# A minibinder along the sheet edge of TagO

The surface that concerned us was the edge of a β-sheet, together with its adjoining face and a nearby loop. It belonged to TagO, a type VI secretion system-associated protein from an unclassified Bradyrhizobium. Every structure and effect here was predicted, and none came from a binding measurement.

Our target: MERLKCVDDLLGEAEPTTSALPRARDWVISETTSPVDYKPQISAQTMGRRAAKDAPSSIAIRCRGGRTELTIPTSPSWKQPPETEVKVVHQINDEPIVEERWRATEGGRSLTYQGDAVRLFRAMPEGGRLLIRVYAGKPLPYENTFDLVGLDSVRRKLATACNWPAS

Our starting minibinder, of 73 residues: MNIYTLTVEPYQSPDDGEWYRDYVLERNGEVIARAEGKRIADPIAWDFDDYVYEAAYLIAENNPDDFAEFFAN

Predicted starting complex, target first:
Amino acid sequence: MERLKCVDDLLGEAEPTTSALPRARDWVISETTSPVDYKPQISAQTMGRRAAKDAPSSIAIRCRGGRTELTIPTSPSWKQPPETEVKVVHQINDEPIVEERWRATEGGRSLTYQGDAVRLFRAMPEGGRLLIRVYAGKPLPYENTFDLVGLDSVRRKLATACNWPAS
Amino acid sequence: MNIYTLTVEPYQSPDDGEWYRDYVLERNGEVIARAEGKRIADPIAWDFDDYVYEAAYLIAENNPDDFAEFFAN
Repeated sequence: MERLKCVDDLLGEAEPTTSALPRARDWVISETTSPVDYKPQISAQTMGRRAAKDAPSSIAIRCRGGRTELTIPTSPSWKQPPETEVKVVHQINDEPIVEERWRATEGGRSLTYQGDAVRLFRAMPEGGRLLIRVYAGKPLPYENTFDLVGLDSVRRKLATACNWPAS
Repeated sequence: MNIYTLTVEPYQSPDDGEWYRDYVLERNGEVIARAEGKRIADPIAWDFDDYVYEAAYLIAENNPDDFAEFFAN
């Protein structure tokens, strides 16, 4: 049963110089039908500009059981106790920064936005820039920037699959 | 910019009652890898693990013949 044991090795490798790998600006979408309730589950994520181990590496929007969530994976160096709140600042382009408390979920391997994820995701402009800063136990934040190229296509796919309310 | 889509379809075989998954990876609408008929013991336990799907995309781009084996058991 060796599913996953090479994940850290693969993700840590910097060997390829070609553009075949998913990178910043690429979107990765995973779709499945739940074997329990036969409802769709979909996740879309994009990688941030910085590949540093401590930076929040990606941002994902997911729908499961009729709920849409916006999440950021933690890294081992700043993994959070489950169900604790963490200060996260976001900024869309040059708009005013927004400070919120996000919740540590999935055993502390993720931070989940606690506001209206659909509204926030819809407020992001196609081709825009999203800055994320996570304040997790040290005075300096863990930071990344996400390029939102292709966001219109991703939003259309999620809106249909997740039955988002009209505008 | 590329949009990669991993479609994961679980099903229960009418022949043996066991659970299986088919995995299809697309890049911009083109199928670039498949892993079909992969037996799973617990159809619930493996949903929505983002780092697994990230690794699957890396394997498909670098070693497409290895894609099916990544989802073994």

The binder's first strand paired with the target's backbone from Trp27 to Glu31, while a loop and helix lay over the sheet face. Each mutant was built on, and compared with, the best design so far, which I'll call the reference. Swapped residues always belonged to the binder, and the partners they touched to the target.

## The sheet face and its edge

We began with Ile44→Asp and Val52→Ile. Ile44, in the loop, touched target Val36, while Val52, in the first helix, had no steady partner. By the model's reckoning, this mutant was a stronger binder, and it became the reference. The binder shifted, Asp44 stayed against Val36, and Ile52 reached Val28, Gln45, Thr46 and Met47. Either swap could have been responsible.

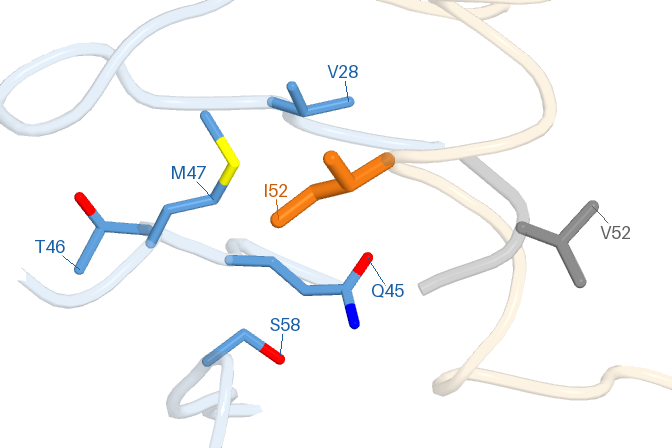
Val52→Ile near target Val28, Gln45 and Met47, with the old binder overlaid on the new pose: old side chain gray, new orange, target residues blue. The close-ups each come from a single predicted structure, whose polar contacts are dashed; the text goes by what most predictions agree on, which may be fewer bonds.

Next came Tyr4→Ala and Phe70→Leu. Tyr4, on the pairing strand, lay against Pro22, Asp26 and Val28 and hydrogen-bonded to the target loop; Phe70, in the second helix, grazed Ser19. The mutant was expected to bind far less tightly. Ala4 kept only the backbone pairing, suggesting that the lost ring mattered.

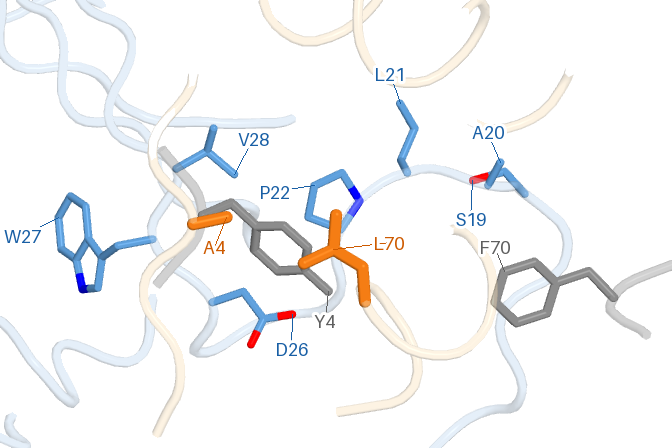
Tyr4→Ala and Phe70→Leu, with target Ser19, Pro22, Asp26 and Val28.

Thr5→Ile changed a strand residue touching Glu31, and Phe48→Pro a helix residue touching Ser43 and Arg62. With these swaps, predicted binding improved, and both were carried forward. Ile5 added Ile29 and Lys157, Pro48 kept its partners, and binder Asp44 formed a salt bridge with Arg64. Better nonpolar contact and that charge pair may both have helped.

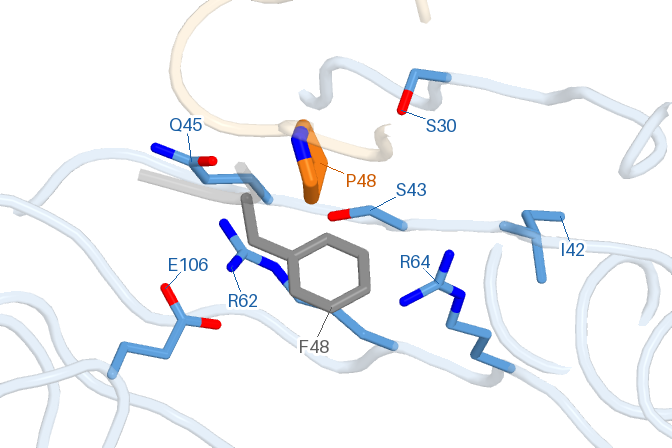
Phe48→Pro beside target Ser43, Arg62 and Arg64.

Tyr4→Phe came with Pro43→Ile. Tyr4's side chain now touched Asp26 and Val28, and Pro43, in the loop, brushed Pro35. When these went in, predicted affinity fell sharply. Phe4 touched more of the target loop and Ile43 met Pro35, but binder Asp44 left Val36. The contacts did not explain so large a fall.

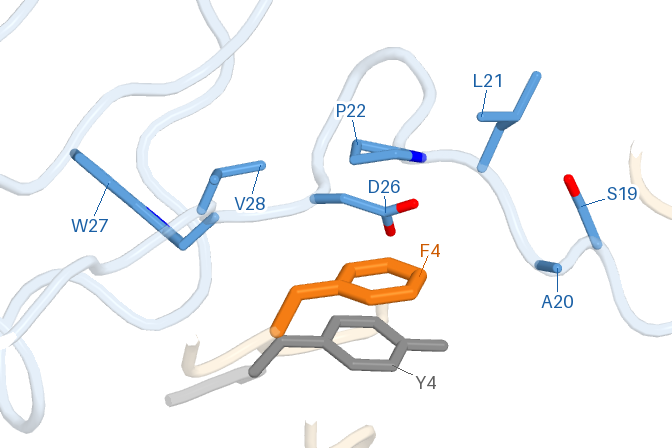
Tyr4→Phe among target Ala20, Pro22, Asp26 and Val28.

Tyr4→Ala returned, alongside Phe70→Met, where the old residue touched Pro22 and Arg23. The computed verdict was a step back from the reference. Met70 still reached the target loop, but Ala4 lost Asp26 and Val28, again pointing toward the missing ring.

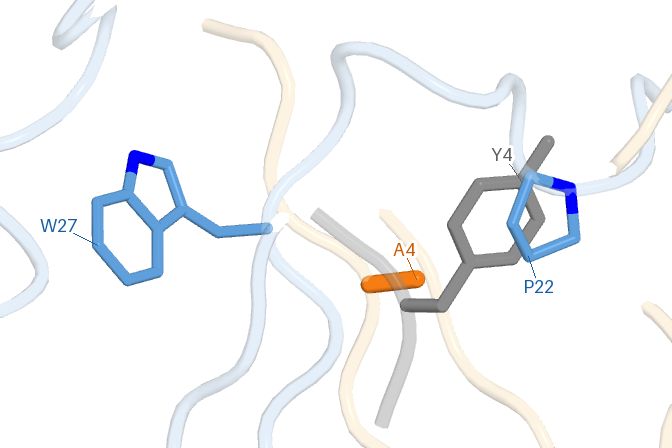
Tyr4→Ala near target Pro22 and Trp27, with the old binder overlaid on the new pose.

## Around the target's Ser30 and arginines

Tyr51→Asp replaced a helix residue resting on Ser30, and Phe71→Met one covering Ala20, Leu21 and Pro22. The model rated this mutant a stronger binder, and it became the reference. Asp51 hydrogen-bonded to Ser30, Met71 had no steady partner, and binder Ile59 gained contact with Ala20. A small acceptor plausibly suited the serine hydroxyl, though neither swap was tested alone.

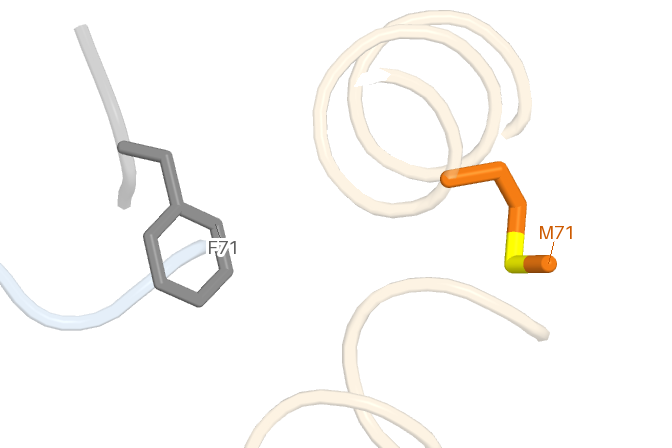
Phe71→Met, with the old binder overlaid on the new pose.

Val8→Ala, where the binder's backbone bonded to Glu31 and Thr32, was paired with Asp51→His, opposite Ser30. This mutant was expected to bind less tightly. Both positions kept their hydrogen bonds, but binder Asp44 lost its salt bridge to Arg64, so the cost may have been indirect.

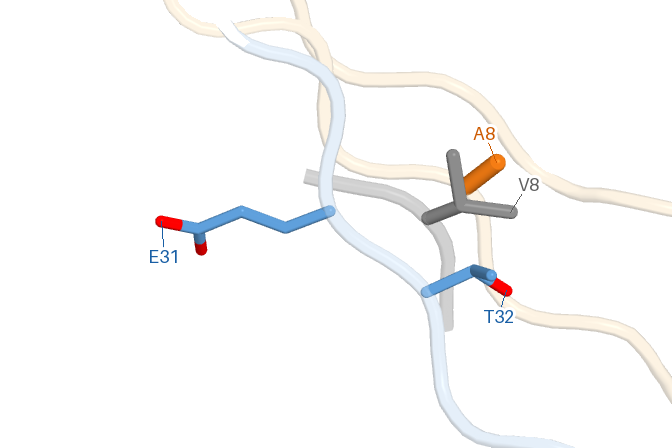
Val8→Ala beside target Glu31 and Thr32.

Then came Trp46→Gly and Pro64→Gly. Trp46, in the loop, lay across Gln41, Ile42, Arg62 and Arg64; the binder's Pro64 had no lasting contact. With both glycines, modelled binding weakened. Neither held onto the target, and the bridge to target Arg64 vanished. Broad rings sit well against arginines, so that loss probably hurt, perhaps along with added flexibility.

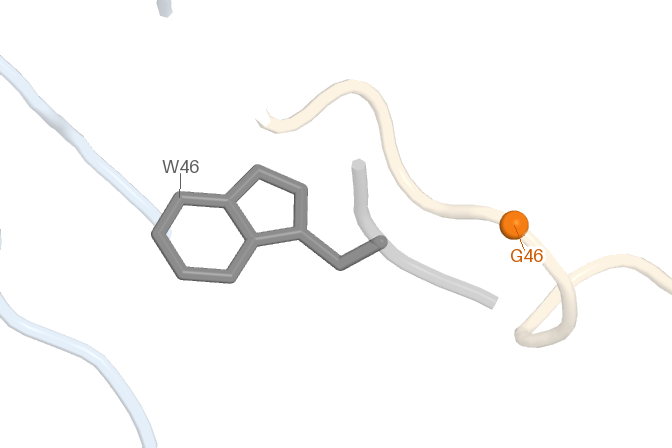
Trp46→Gly, with the old binder overlaid on the new pose.

Leu6→Phe changed a residue paired by its backbone with Ile29 and Glu31, while Asp51→Arg changed the partner of target Ser30. Once these were in, predicted affinity dropped steeply. Phe6 touched Val28 and Ser30, Arg51 found no steady partner, and the salt bridges to both target arginines broke. Extra bulk and reversed charge may have displaced the binder.

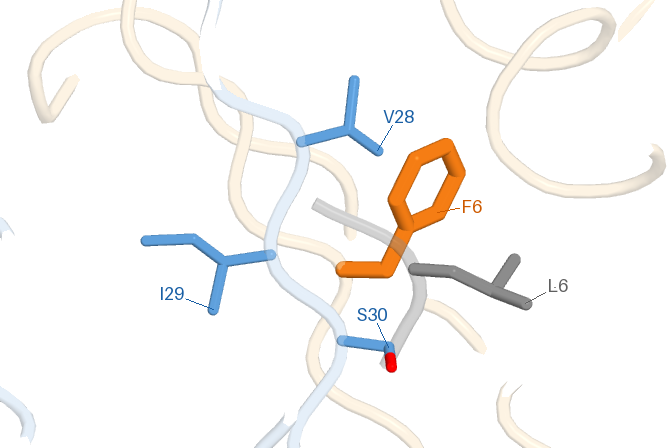
Leu6→Phe beside target Val28, Ile29 and Ser30.

Val8→Ile, opposite Glu31 and Thr32, accompanied Ile52→Pro, where isoleucine touched Val28 and Gln45. The prediction was a large regression. Ile8 kept its backbone bonds, while Pro52 lost Val28. Lacking an amide hydrogen, proline may have disturbed the helix here more than at binder position 48, nearer its start.

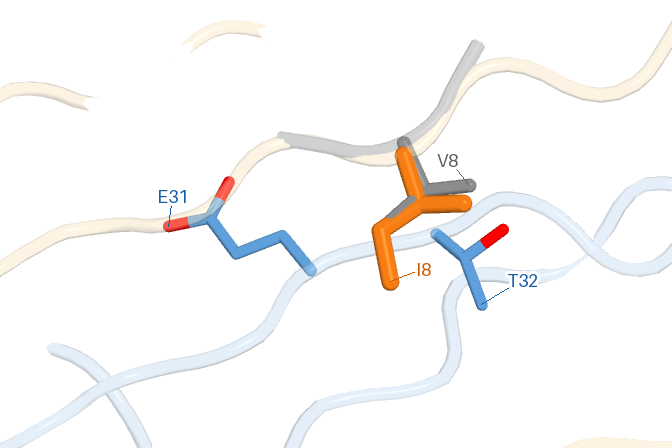
Val8→Ile beside target Glu31 and Thr32.

Leu6→Asp altered the strand opposite Ile29 and Glu31, and Asp49→Trp replaced a helix residue salt-bridged to Arg62. By the model's reckoning, this was a far weaker binder. It could not be placed reliably, so there were no contacts to read. Burying a charge and removing a salt bridge were both possible causes.

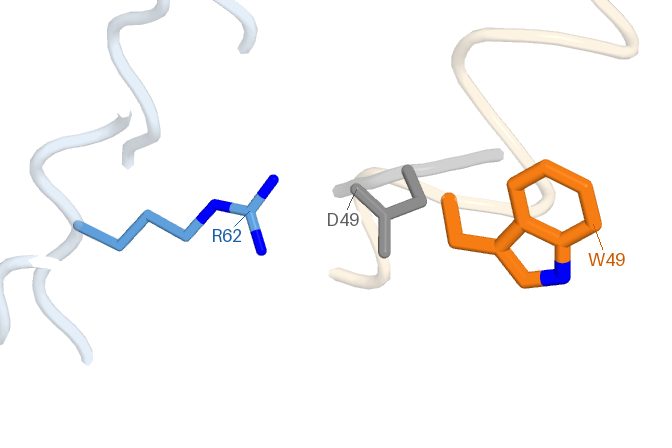
Asp49→Trp near target Arg62, with the mutant overlaid on the earlier design's pose.

Trp46→Gln exchanged the ring over the target's arginines, while Tyr57→Trp changed a helix position without steady contacts. The mutant was expected to hold TagO less tightly. Gln46 hydrogen-bonded to Arg64, and Trp57 remained unengaged. That bond apparently could not replace the ring's broad coverage.

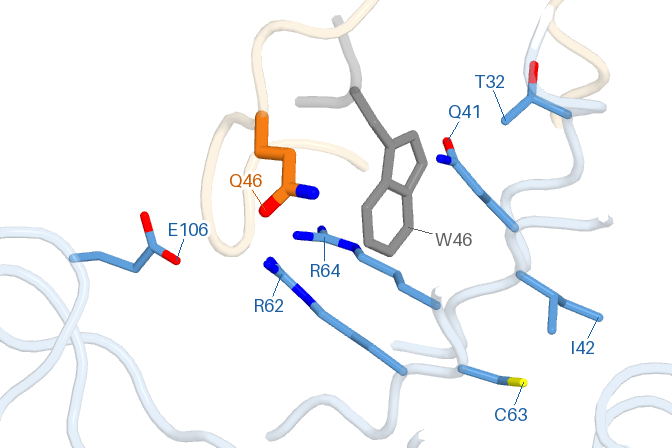
Trp46→Gln among target Gln41, Ile42, Arg62 and Arg64.

## The helices, the loops and the strand's start

In Asn62→Glu with Asp66→Ala, the asparagine had no regular partner, while Asp66, in the second helix, hydrogen-bonded to Ser19 and Ala20. With these swaps, predicted binding held about steady, and the reference stayed. Ala66 merely skimmed Ala20. Those bonds perhaps offered little over bonds to water.

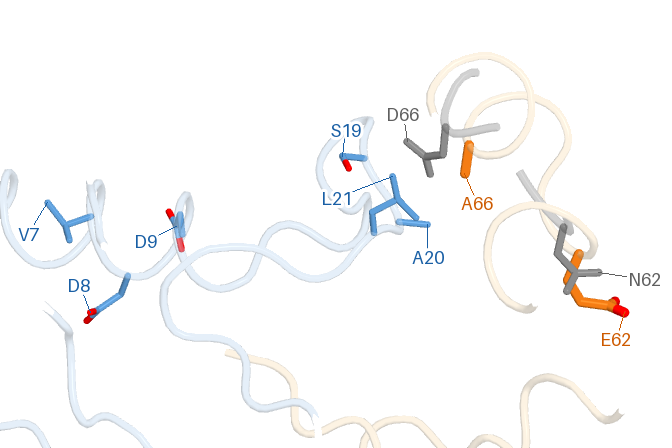
Asp66→Ala and Asn62→Glu, with target Ser19, Ala20 and Leu21.

Ile52→Val restored the original residue opposite Val28 and Gln45, alongside Glu54→Gln, off the interface. When both went in, computed affinity roughly held. Val52 kept only Gln45. This hinted that Ile44→Asp had mattered more in our first mutant, although the surroundings had since changed.

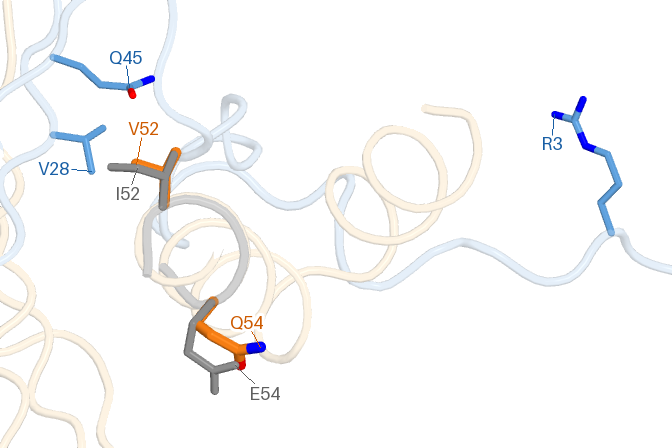
Ile52→Val and Glu54→Gln, with target Val28 and Gln45.

Tyr4→Trp came with Lys38→Met. Tyr4 bonded to Ala20 and touched Pro22, Asp26 and Val28; Lys38, on the third strand, had no stable partner. The computed result was a major step back. Trp4 bonded to Asp26 instead, and binder Pro10 and Trp19 left Pro35. The larger ring may have levered the binder out of position.

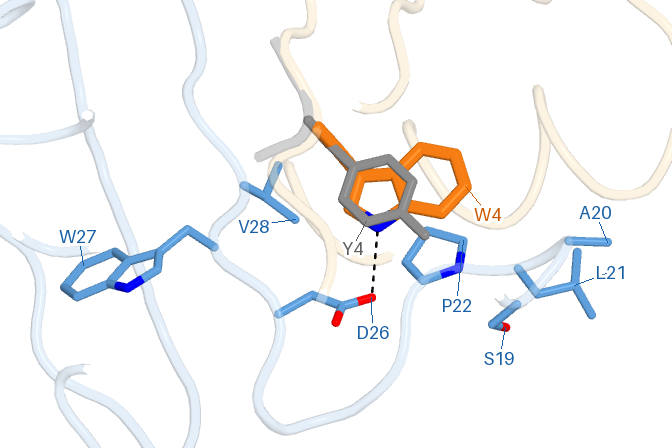
Tyr4→Trp among target Ala20, Pro22, Asp26 and Val28.

Trp46→Ile and Asp49→Gln changed the ring and the acid that both met target Arg62. The model judged this mutant a weaker binder. Ile46 only grazed the arginines, and Gln49 touched Pro73 with no salt bridge. Either loss could have contributed.

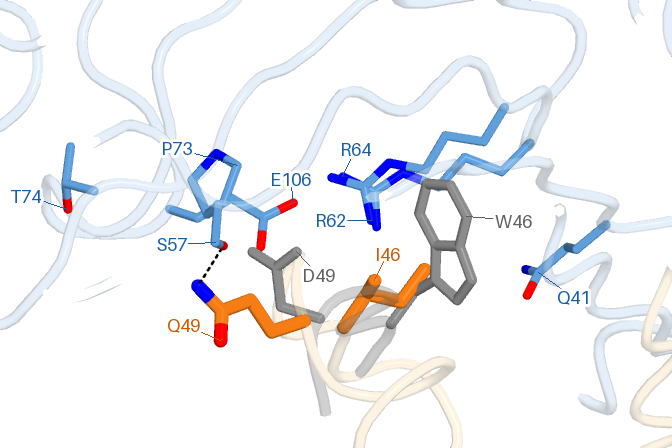
Trp46→Ile and Asp49→Gln near target Arg62, Arg64 and Pro73, with the old binder overlaid on the new pose.

Met1→His altered the binder's tip, against Val149 and Gly150, and Ala60→Ile a helix residue brushing Leu21. The mutant was expected to bind about as well as the reference. His1 added Arg25 and Ile60 met Leu10, but binder Ile5 lost its contacts, so gains and losses possibly cancelled.

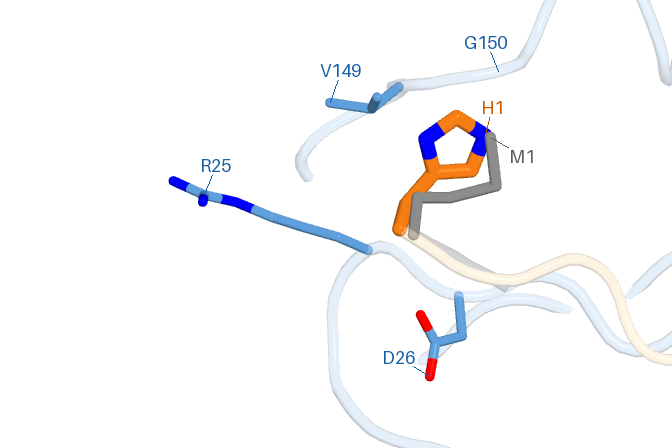
Met1→His near target Arg25, Val149 and Gly150.

Tyr57→His and Glu61→Asp involved helix positions with no steady hold on TagO. With them, modelled binding was essentially unchanged. Neither new side chain engaged the target, which probably explained the indifference.

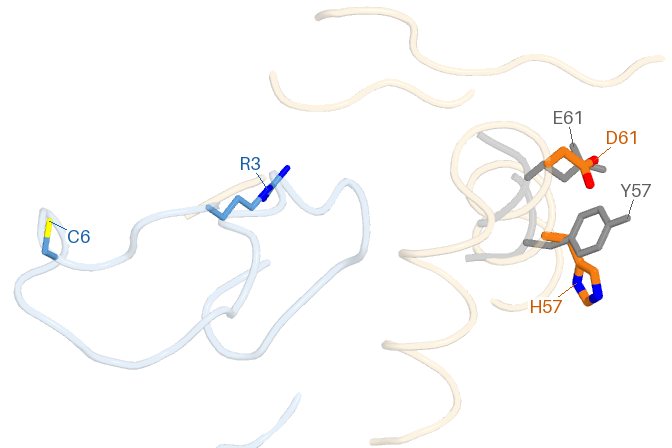
Tyr57→His and Glu61→Asp, with target Arg3 and Cys6.

Tyr4→His and Ile52→Met changed two residues that both touched Val28. When these went in, predicted affinity stayed about level, and the reference stood. His4 kept Val28 and the backbone pairing but lost the target loop, while Met52 added Ser43. The bond to Ala20 thus seemed dispensable; a modest, polar ring may have sufficed, unless methionine compensated.

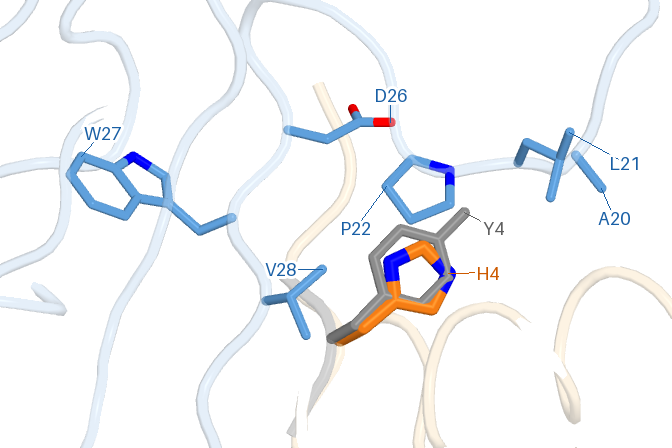
Tyr4→His among target Ala20, Pro22, Asp26 and Val28.

## The whole interface

The best design carried Thr5→Ile, Ile44→Asp, Phe48→Pro, Tyr51→Asp, Val52→Ile and Phe71→Met. It was predicted to bind far better than the start, with a confidently modelled interface.

Its sequence: MNIYILTVEPYQSPDDGEWYRDYVLERNGEVIARAEGKRIADPDAWDPDDDIYEAAYLIAENNPDDFAEFMAN

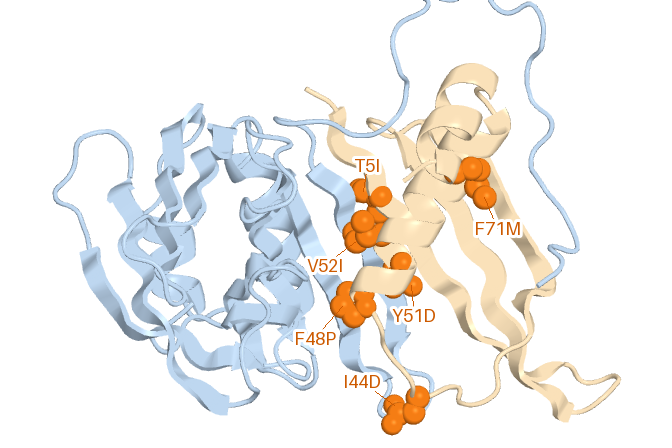
The final complex, target pale blue and binder pale orange, with side chains that differ from the start as orange spheres.

So what did TagO want? Because swaps came in pairs, each preference remained an inference. The predictions favored a binder strand paired with target Trp27 to Glu31, carrying tyrosine, or perhaps histidine, at position 4, isoleucine at 5 and leucine at 6. Over the target's Arg62 and Arg64, they favored binder Trp46 flanked by the acids Asp44 and Asp49, with Pro48 early in the helix. They also favored a small acid at binder position 51, facing target Ser30, and a nonpolar side chain at 52, where isoleucine, valine and methionine all served.

They disfavored mutants with alanine, phenylalanine or tryptophan at binder position 4, a ring or an acid at 6, smaller residues at 46, no acid at 49, histidine or arginine at 51, or proline at 52.